Student: The target is the RNA-binding protein YhbY from Coxiellaceae: MMLTRSFQKTLIAKAHSLKPVVQLGQNGLTPAVHDEIDVQLLKHELIKIKLNVQDKEAFEELVRLIPEKHQAFCIQSIGRTIVLYKENPNLRK

The starting antibody Fv, with its heavy chain (HC) and light chain (LC) each numbered sequentially, is: VH: EVQLQQSGADLVKPGASVKLSCTASGFDITDYYMHWVKQRPEQGLEWIGRINPGSGNTKYDPKFQGKATITTDTSSNTAYLQLSSLTSEDTAVYYCASEEINSNYGMDYWGQGTSVTVSS VL: DIQMTQSPASLSASVGETVTITCRASGNIGFRFAWYQQKQGKSPQLLVYSSQILNDGVPSRFSGSGSGTQYSLKINSLQPEDFGSYYCQHYLSGYYTFGGGTKLEIK

Structure prediction before any mutation:
Amino acid sequence: MMLTRSFQKTLIAKAHSLKPVVQLGQNGLTPAVHDEIDVQLLKHELIKIKLNVQDKEAFEELVRLIPEKHQAFCIQSIGRTIVLYKENPNLRK
Amino acid sequence: EVQLQQSGADLVKPGASVKLSCTASGFDITDYYMHWVKQRPEQGLEWIGRINPGSGNTKYDPKFQGKATITTDTSSNTAYLQLSSLTSEDTAVYYCASEEINSNYGMDYWGQGTSVTVSS
Amino acid sequence: DIQMTQSPASLSASVGETVTITCRASGNIGFRFAWYQQKQGKSPQLLVYSSQILNDGVPSRFSGSGSGTQYSLKINSLQPEDFGSYYCQHYLSGYYTFGGGTKLEIK
């Protein structure tokens, strides 16, 4: 699936008021965290995740890994927070 | 309107140095990484390095360490590339490009390029 | 350090054809990946970023795909203005690497 830059900008604007719905600790992307991210993406399409990881290289690995694992777009990355988007057409019936 | 205006062509002798400029209009360079990219005649693109104008932090491709120095003057909204100890391998077009900090946009604005010719 | 292998190096195709250009990374680079177009005598222009996000003003016949180590740029219904060179790029960890380029010639 392709996104456009203009649509990404609308998602960034919507994400401004979001609070993180998932937090990752030092154990990273455990099976339980992976399942929770899936559930939150299915419910909301656009979610904010906090990555509580001090090491810069570990943080960058999670930013790379999470969108790939969930087949989601990383819309924004600021500080220790990322914003993910995954379309769920069933929400528009 | 966003533009990156680069300095004019240079013809220089081996062993000399050159300093290229790239002036931004339509945005503040402190919100962007400013990049320099090399393209030799009939060749591909090579990333030289980038600077965060707000912090002064730089990153270079290892091939250009010792060759290239990237600086900025935020008051004139200008980025610079200095190339030292010029050889024929430095004959190329040099582009500046901007990338918005904290985005995943890549290099979305490019200057027109500056031709540097090193001849004996 | 992650290297990019872009293929093919050159390509001839007719107007109306669909073409695909590929890049392979020597290691997993995720979504921080872009495609650029450079027409003869002009500066490069960003086509696709974040692997699959289409830049403003780029026709929808262009699409990017891929993740991990393999990435593709697809041009559907090739037009005469698509002539030029194409470069892939990754930008992981604040370092940037261009692929070797693909020269696209319209028959």
């Amino acid at each position: 699936m392709m996104l456009t830059r203009s649509f990404q900008k609308t998602l960034i604007a919507k994400a401004h008021s979001l609070k993180p719905v998932v937090q990752l600790g030092q154990n990273g992307l455990t099976p339980a965290v992976h399942d929770e991210i899936d559930v939150q993406l299915l419910k909301h399409e656009l979610i904010k995740i906090k990555l509580n990881v001090q090491d810069k290289e570990a943080f960058e690995e999670l930013v790379r890994l999470i969108p790939e694992k969930h087949q989601a777009f990383c819309i924004q990355s600021i500080g220790r927070t990322i914003v993910l988007y995954k379309e769920n057409p069933n929400l528009r019936k | 309107e966003v533009q990156l205006q680069q300095s004019g062509a240079d013809l220089v002798k081996p062993g000399a140095s050159v300093k290229l400029s790239c002036t931004a209009s339509g945005f503040d360079i402190t919100d962007y990484y400013m990049h320099w990219v090399k393209q030799r005649p009939e060749q591909g693109l090579e990333w030289i390095g980038r600077i965060n104008p707000g912090s002064g932090n730089t990153k270079y491709d290892p091939k250009f360490q010792g060759k290239a120095t990237i600086t900025t003057d935020t008051s004139s909204n200008t980025a610079y590339l200095q190339l030292s100890s010029l050889t024929s391998e430095d004959t190329a077009v040099y582009y500046c490009a901007s990338e918005e900090i904290n985005s995943n946009y890549g290099m979305d604005y490019w200057g027109q390029g500056t031709s540097v010719t090193v001849s004996s | 350090d992650i290297q990019m292998t872009q293929s093919p190096a050159s390509l001839s195709a007719s107007v109306g054809e669909t073409v695909t250009i590929t890049c392979r990374a020597s290691g997993n680079i995720g979504f921080r990946f872009a495609w650029y177009q450079q027409k003869q005598g002009k500066s490069p222009q960003l086509l696709v970023y974040s692997s699959q996000i289409l830049n403003d003003g780029v026709p929808s016949r262009f699409s990017g795909s891929g993740s991990g180590t393999q990435y593709s740029l697809k041009i559907n219904s090739l037009q005469p203005e698509d002539f030029g060179s194409y470069y892939c790029q990754h930008y992981l960890s604040g370092y940037y690497t261009f692929g070797g380029g693909t020269k696209l010639e319209i028959k």

Tutor: Every structure and every effect of a mutation here is inferred from computer predictions, not measured.

Student: Is the first candidate, LC N to Q at position 55, predicted to strengthen or weaken binding?

Tutor: Predicted to weaken it greatly. LC N55, in CDR-L2, hydrogen-bonds to the target's R5. Glutamine keeps that bond, but nearby LC Q52 loses its backbone hydrogen bond to target L3. The longer side chain may shift the loop without offering a stronger attraction in return.

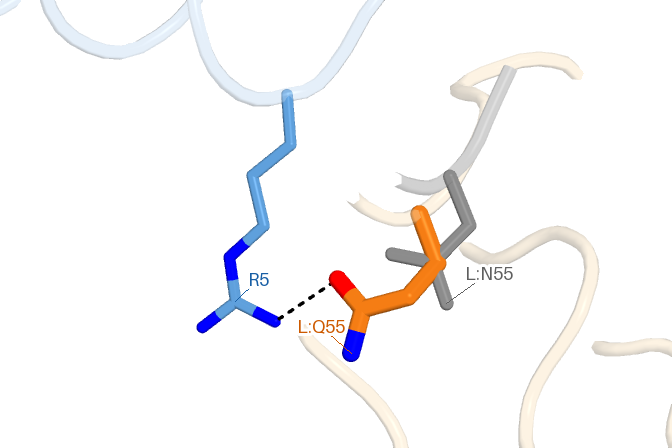
LC N to Q at position 55 is shown beside target R5, with the old side chain gray, the new one orange and target residues blue. Throughout, dashed lines are the polar contacts of just the one model drawn; only those that persist from model to model count as bonds in the text.

Student: Does combining LC F to N at position 31, Y to F at position 49 and I to V at position 53 weaken or strengthen the association?

Tutor: It weakens it sharply in the prediction. In the starting design, LC F31 lies against target V63, P67 and C74, LC Y49 rests on target R5 and hydrogen-bonds to Q8, and LC I53 touches target L3, T4 and F73. The mutations remove a ring, a hydroxyl and a methyl group, respectively. No reliable bound arrangement emerges, and the blame can't be divided.

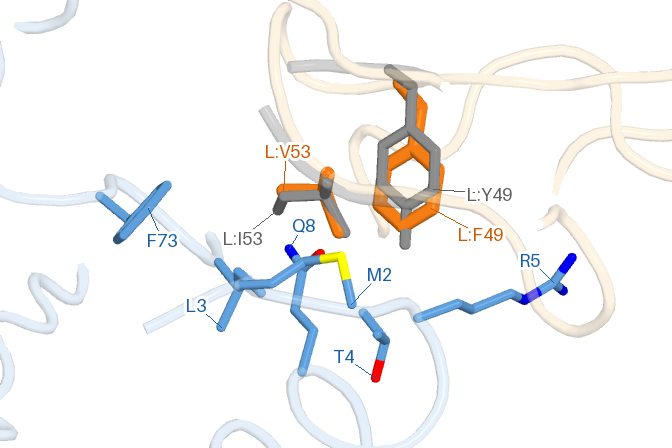
LC I to V at position 53 and Y to F at position 49 are shown with target M2, L3, T4, R5, Q8 and F73.

Student: What's the verdict on HC Y to E at position 105?

Tutor: Unfavourable, with weaker predicted binding. This CDR-H3 tyrosine lies against target R5 and Q8. Glutamate forms salt bridges with target R5 and K9 instead, while HC D108 stops nestling against R5. Perhaps the new charge pairs don't repay the cost of pulling a carboxylate away from water.

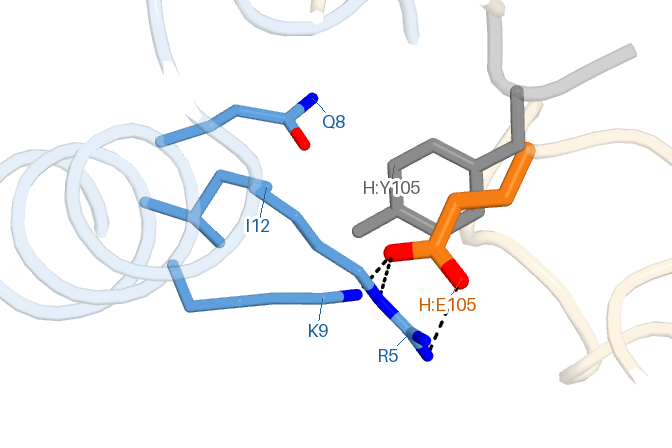
HC Y to E at position 105 is shown with target R5, Q8, K9 and I12.

Student: Pick the right word for HC N to F at position 104: stronger or weaker?

Tutor: Stronger, by the prediction. The asparagine only grazes target C74, whereas phenylalanine spreads along the target's strand over C74, I75, Q76 and S77. HC N102 gains a backbone-to-backbone hydrogen bond with target S77, and HC S103 a backbone hydrogen bond with target Q8, although LC Q52 loses its bond to target L3. The ring probably covers unused surface and helps seat CDR-H3. This candidate becomes the running best.

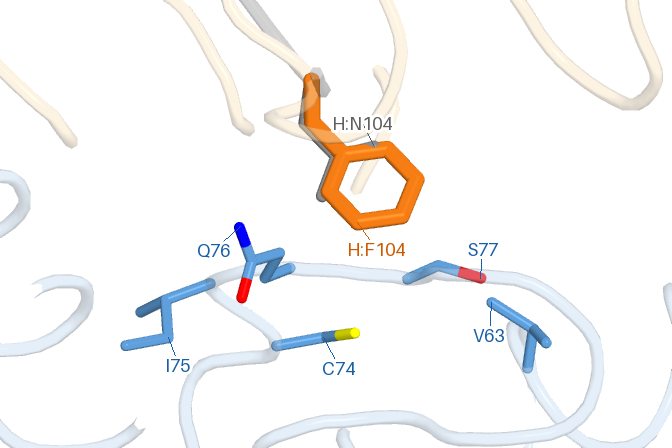
HC N to F at position 104 is shown with target V63, C74, I75, Q76 and S77.

Student: On that background, does LC N to Q at position 55 do anything to binding?

Tutor: Yes, it's predicted to weaken it. Either amide hydrogen-bonds to target R5, and LC Q52 even gains contact with target F73, so the contacts don't explain the decline.

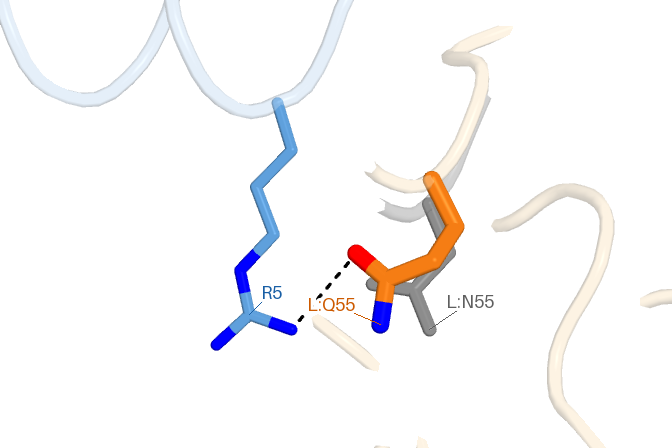
LC N to Q at position 55 is shown with target R5.

Student: Take HC Y to T at position 105, with LC Y to M at position 49 and D to S at position 56. Is that predicted to strengthen or weaken binding?

Tutor: Predicted to weaken it substantially. Both replacements for tyrosine still touch target R5 but let go of Q8, including the hydrogen bond from LC Y49. At LC 56, serine lacks the aspartate's salt bridge to target K9 and only brushes R5 and S6. LC N55 also loses its bond to target R5. The combined loss of polar contacts around this helix is a plausible cause.

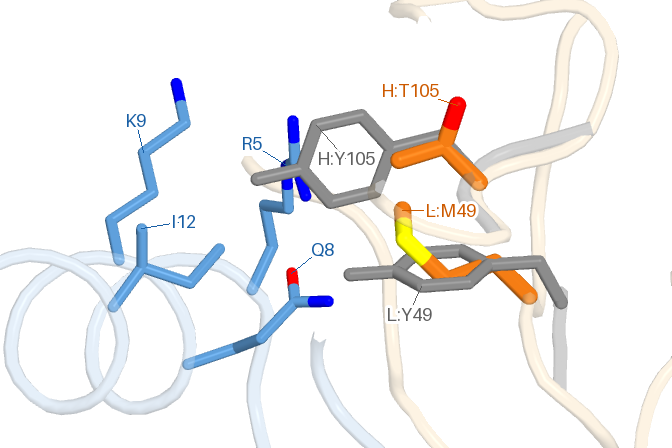
LC Y to M at position 49 and HC Y to T at position 105 are shown with target R5, Q8, K9 and I12.

Student: Does LC G to N at position 30 weaken or strengthen the association?

Tutor: It weakens the modelled association considerably. This CDR-L1 glycine hardly reaches target R64, and asparagine makes fuller contact with it, so the contacts offer no explanation. The loop may need glycine's backbone freedom or its small size.

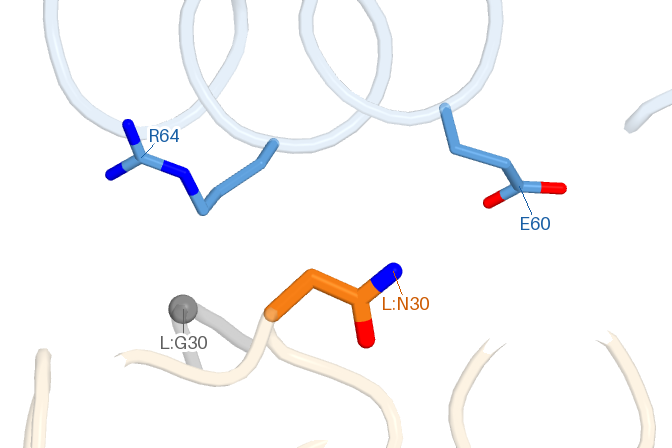
LC G to N at position 30 is shown with target E60 and R64.

Student: What's the verdict on LC G to S at position 30, Y to M at position 49 and D to F at position 56?

Tutor: Very unfavourable for predicted binding. Serine leans on target R64, methionine keeps target R5 but loses Q8, and phenylalanine touches target R5 and S6 but cannot keep the salt bridge to K9. The hydrogen bonds from HC N102 to target S77 and HC S103 to target Q8 also disappear. Gains elsewhere evidently don't compensate, and no single mutation can be singled out.

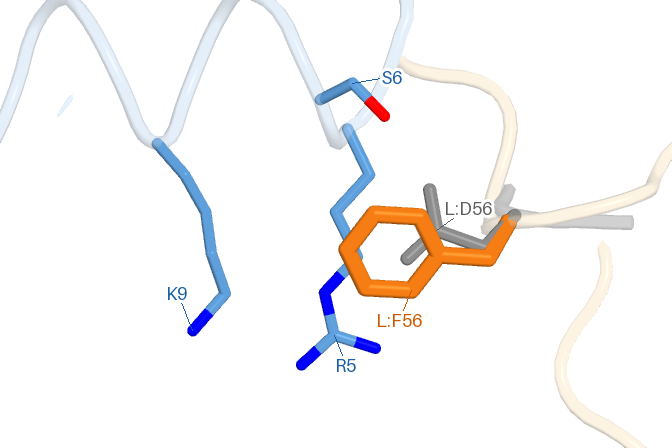
LC D to F at position 56 is shown with target R5, S6 and K9.

Student: Stronger or weaker for HC N to L at position 102, with LC R to G at position 32 and L to R at position 54?

Tutor: Much weaker, as computed. Leucine at HC 102 keeps the backbone bond to target S77 and trades contact with target I78 for F59. Arginine at LC 54 preserves contact with target M2 and the backbone bonds to L3 and R5. Glycine at LC 32, however, abolishes the salt bridge to target E60. That is my main suspect, though this candidate doesn't isolate it.

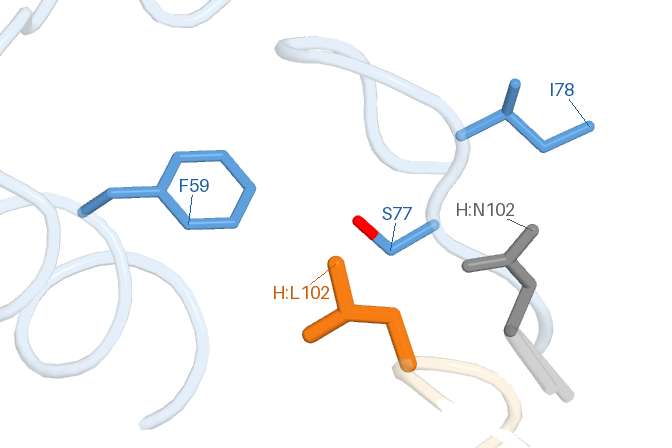
HC N to L at position 102 is shown with target F59, S77 and I78.

Student: Does HC Y to P at position 105, with LC I to A at position 29 and L to R at position 54, do anything to binding?

Tutor: Yes, it strengthens predicted binding. The mutated residues gain no contacts themselves: proline leaves target Q8 and only skims R5, alanine loses a faint contact with target R64, and arginine keeps the leucine's contacts, mostly made through the backbone. Elsewhere, LC N28 gains hydrogen bonds to target R64 and E68, and LC Q52 to the backbone of target M1, while HC F104 slips off target I75 and LC Y49 lies less closely against target Q8. The loops may be settling differently, but the credit belongs to the set. All three mutations join HC F104 in the running best.

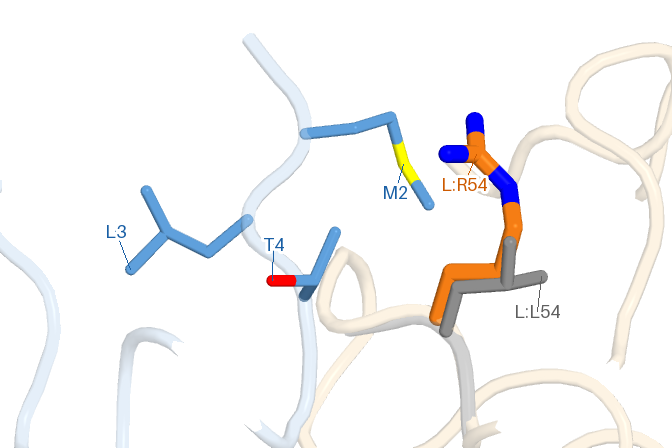
LC L to R at position 54 is shown with target M2, L3 and T4.

Student: Is LC F to Y at position 31 predicted to strengthen or weaken binding?

Tutor: Predicted to weaken it. Tyrosine keeps target P67 and C74 but loses V63, and HC F104 loses target C74. This patch is largely nonpolar, so the added hydroxyl probably fits poorly and displaces the ring.

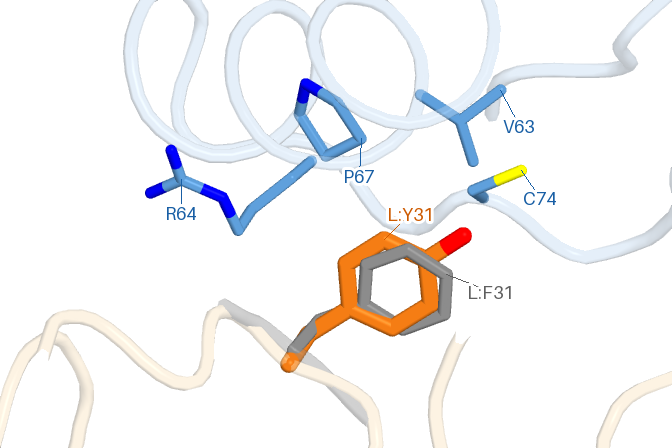
LC F to Y at position 31 is shown with target V63, R64, P67 and C74.

Student: Does HC S to Q at position 103, with LC R to N at position 32 and Y to W at position 49, weaken or strengthen the association?

Tutor: It's expected to weaken it severely. Glutamine hydrogen-bonds to target Q8, as the serine's backbone does. But asparagine, short and neutral, scarcely reaches target E60, and tryptophan stays on target R5 without the tyrosine's bond to Q8. HC N102 and F104 also lose target S77. Any of these losses could contribute.

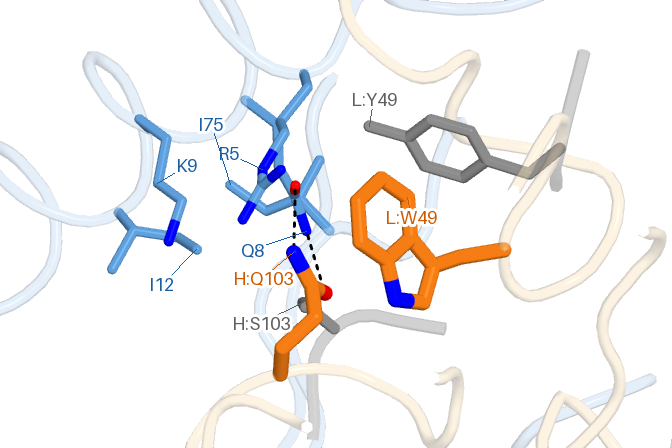
HC S to Q at position 103 and LC Y to W at position 49 are shown with target R5, Q8, K9, I12 and I75.

Student: What's the verdict on HC F to A at position 104, with LC F to Y at position 31 and R to K at position 32?

Tutor: Unfavourable, with far weaker predicted binding. Alanine gives up the ring's contacts with target C74, Q76 and S77. Tyrosine, already unfavourable alone, retains only target V63. Lysine is positive but doesn't sustain the salt bridge to target E60, perhaps because it lacks arginine's reach and broad hydrogen-bonding tip.

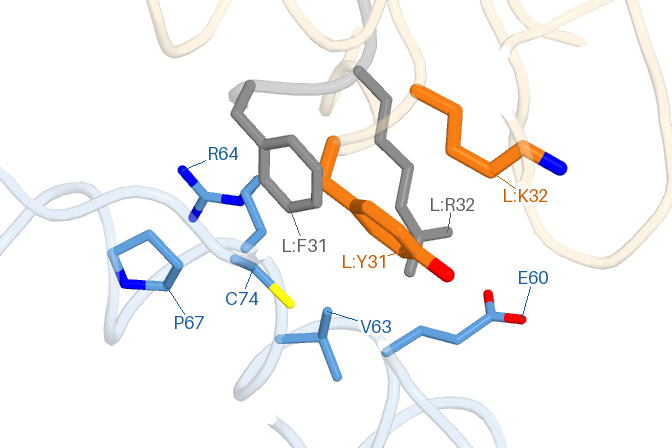
LC F to Y at position 31 and R to K at position 32 are shown with target E60, V63, R64, P67 and C74.

Student: Pick the word for LC N to E at position 55: stronger or weaker?

Tutor: Neither; predicted binding is about equal. The hydrogen bond to target R5 becomes a salt bridge, and LC D56 gains a hydrogen bond to the backbone of target S6. Glutamate is as long as glutamine, so its charge may just offset a cost of that length. The running best keeps asparagine.

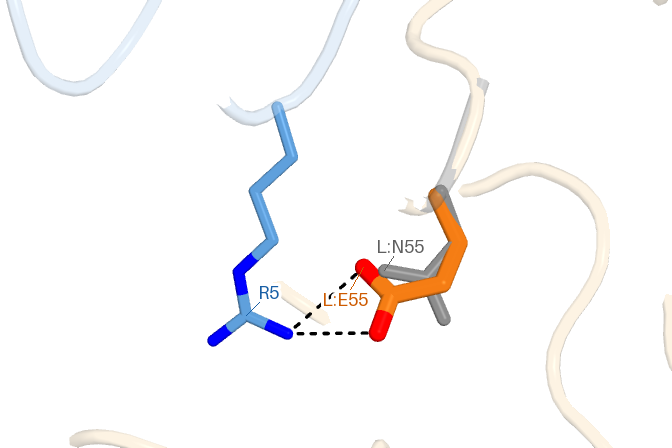
LC N to E at position 55 is shown with target R5.

Student: Does LC Y to V at position 49 do anything to binding?

Tutor: Yes, predicted binding falls steeply. This framework tyrosine lies against target R5 and hydrogen-bonds to Q8, and with valine the complex can't be modelled with confidence. Phenylalanine, methionine and tryptophan also appear only in much poorer candidates, albeit alongside other mutations. That suggests the ring and hydroxyl work together.

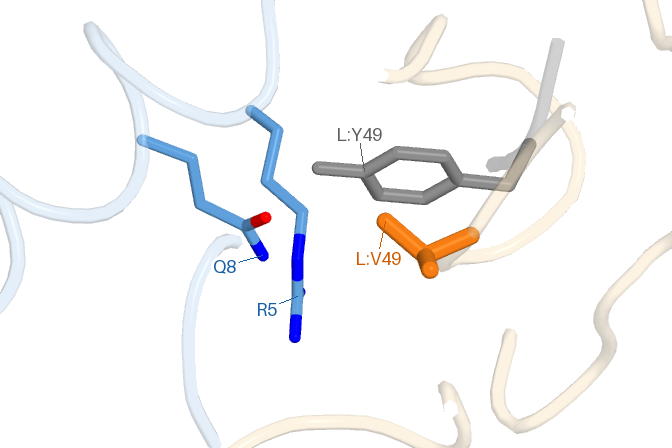
LC Y to V at position 49 is shown with target R5 and Q8.

Student: Is LC R to H at position 32 predicted to strengthen or weaken binding?

Tutor: Predicted to weaken it by a wide margin. The salt bridge to target E60 vanishes, and histidine, shorter and mostly uncharged, finds no lasting contact. HC N102 also comes away from target S77 and I78. This lone mutation supports the idea that the arginine anchors the interface.

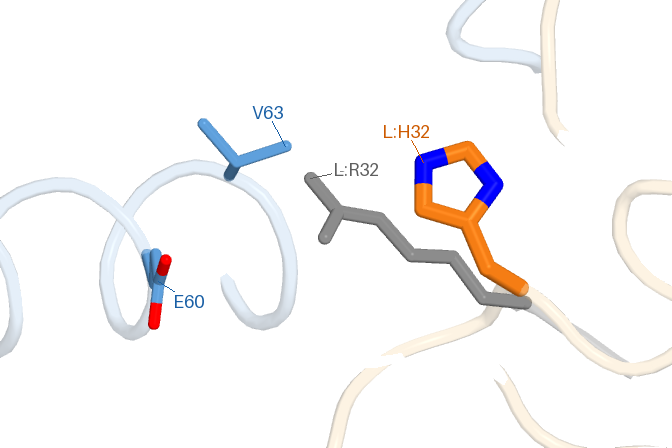
LC R to H at position 32 is shown with target E60 and V63.

Student: Which design is best overall?

Tutor: The one carrying HC N to F at position 104 and Y to P at position 105, plus LC I to A at position 29 and L to R at position 54. Its interface is modelled confidently, and its predicted binding is far better than the starting design's. Its sequence is: VH: EVQLQQSGADLVKPGASVKLSCTASGFDITDYYMHWVKQRPEQGLEWIGRINPGSGNTKYDPKFQGKATITTDTSSNTAYLQLSSLTSEDTAVYYCASEEINSFPGMDYWGQGTSVTVSS VL: DIQMTQSPASLSASVGETVTITCRASGNAGFRFAWYQQKQGKSPQLLVYSSQIRNDGVPSRFSGSGSGTQYSLKINSLQPEDFGSYYCQHYLSGYYTFGGGTKLEIK

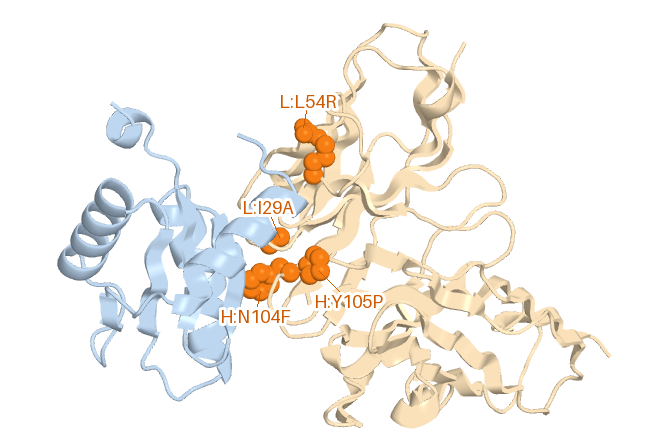
The whole final complex is shown with the target pale blue, the binder pale orange and side chains that differ from the start as orange spheres.

Student: So what does this target want from a binder?

Tutor: The predictions favour aromatic rings on its nonpolar patch and adjoining strand: phenylalanine at LC 31 against target V63, P67 and C74, and at HC 104 against target C74, Q76 and S77. They favour arginine at LC 32 for target E60, and tyrosine at LC 49 for target R5 and Q8. In the best model, HC E100, HC D108 and LC N55 also engage target R5, LC N28 bonds to target R64 and E68, and CDR-L2 holds the target's N-terminal stretch largely through backbone hydrogen bonds, leaving room for leucine or arginine at LC 54.

They argue against replacing LC R32 or Y49, adding a hydroxyl at LC 31, giving up glycine at LC 30, or using glutamine at LC 55. Nor do they reward every extra salt bridge near target R5: glutamate is neutral at LC 55 and unfavourable at HC 105.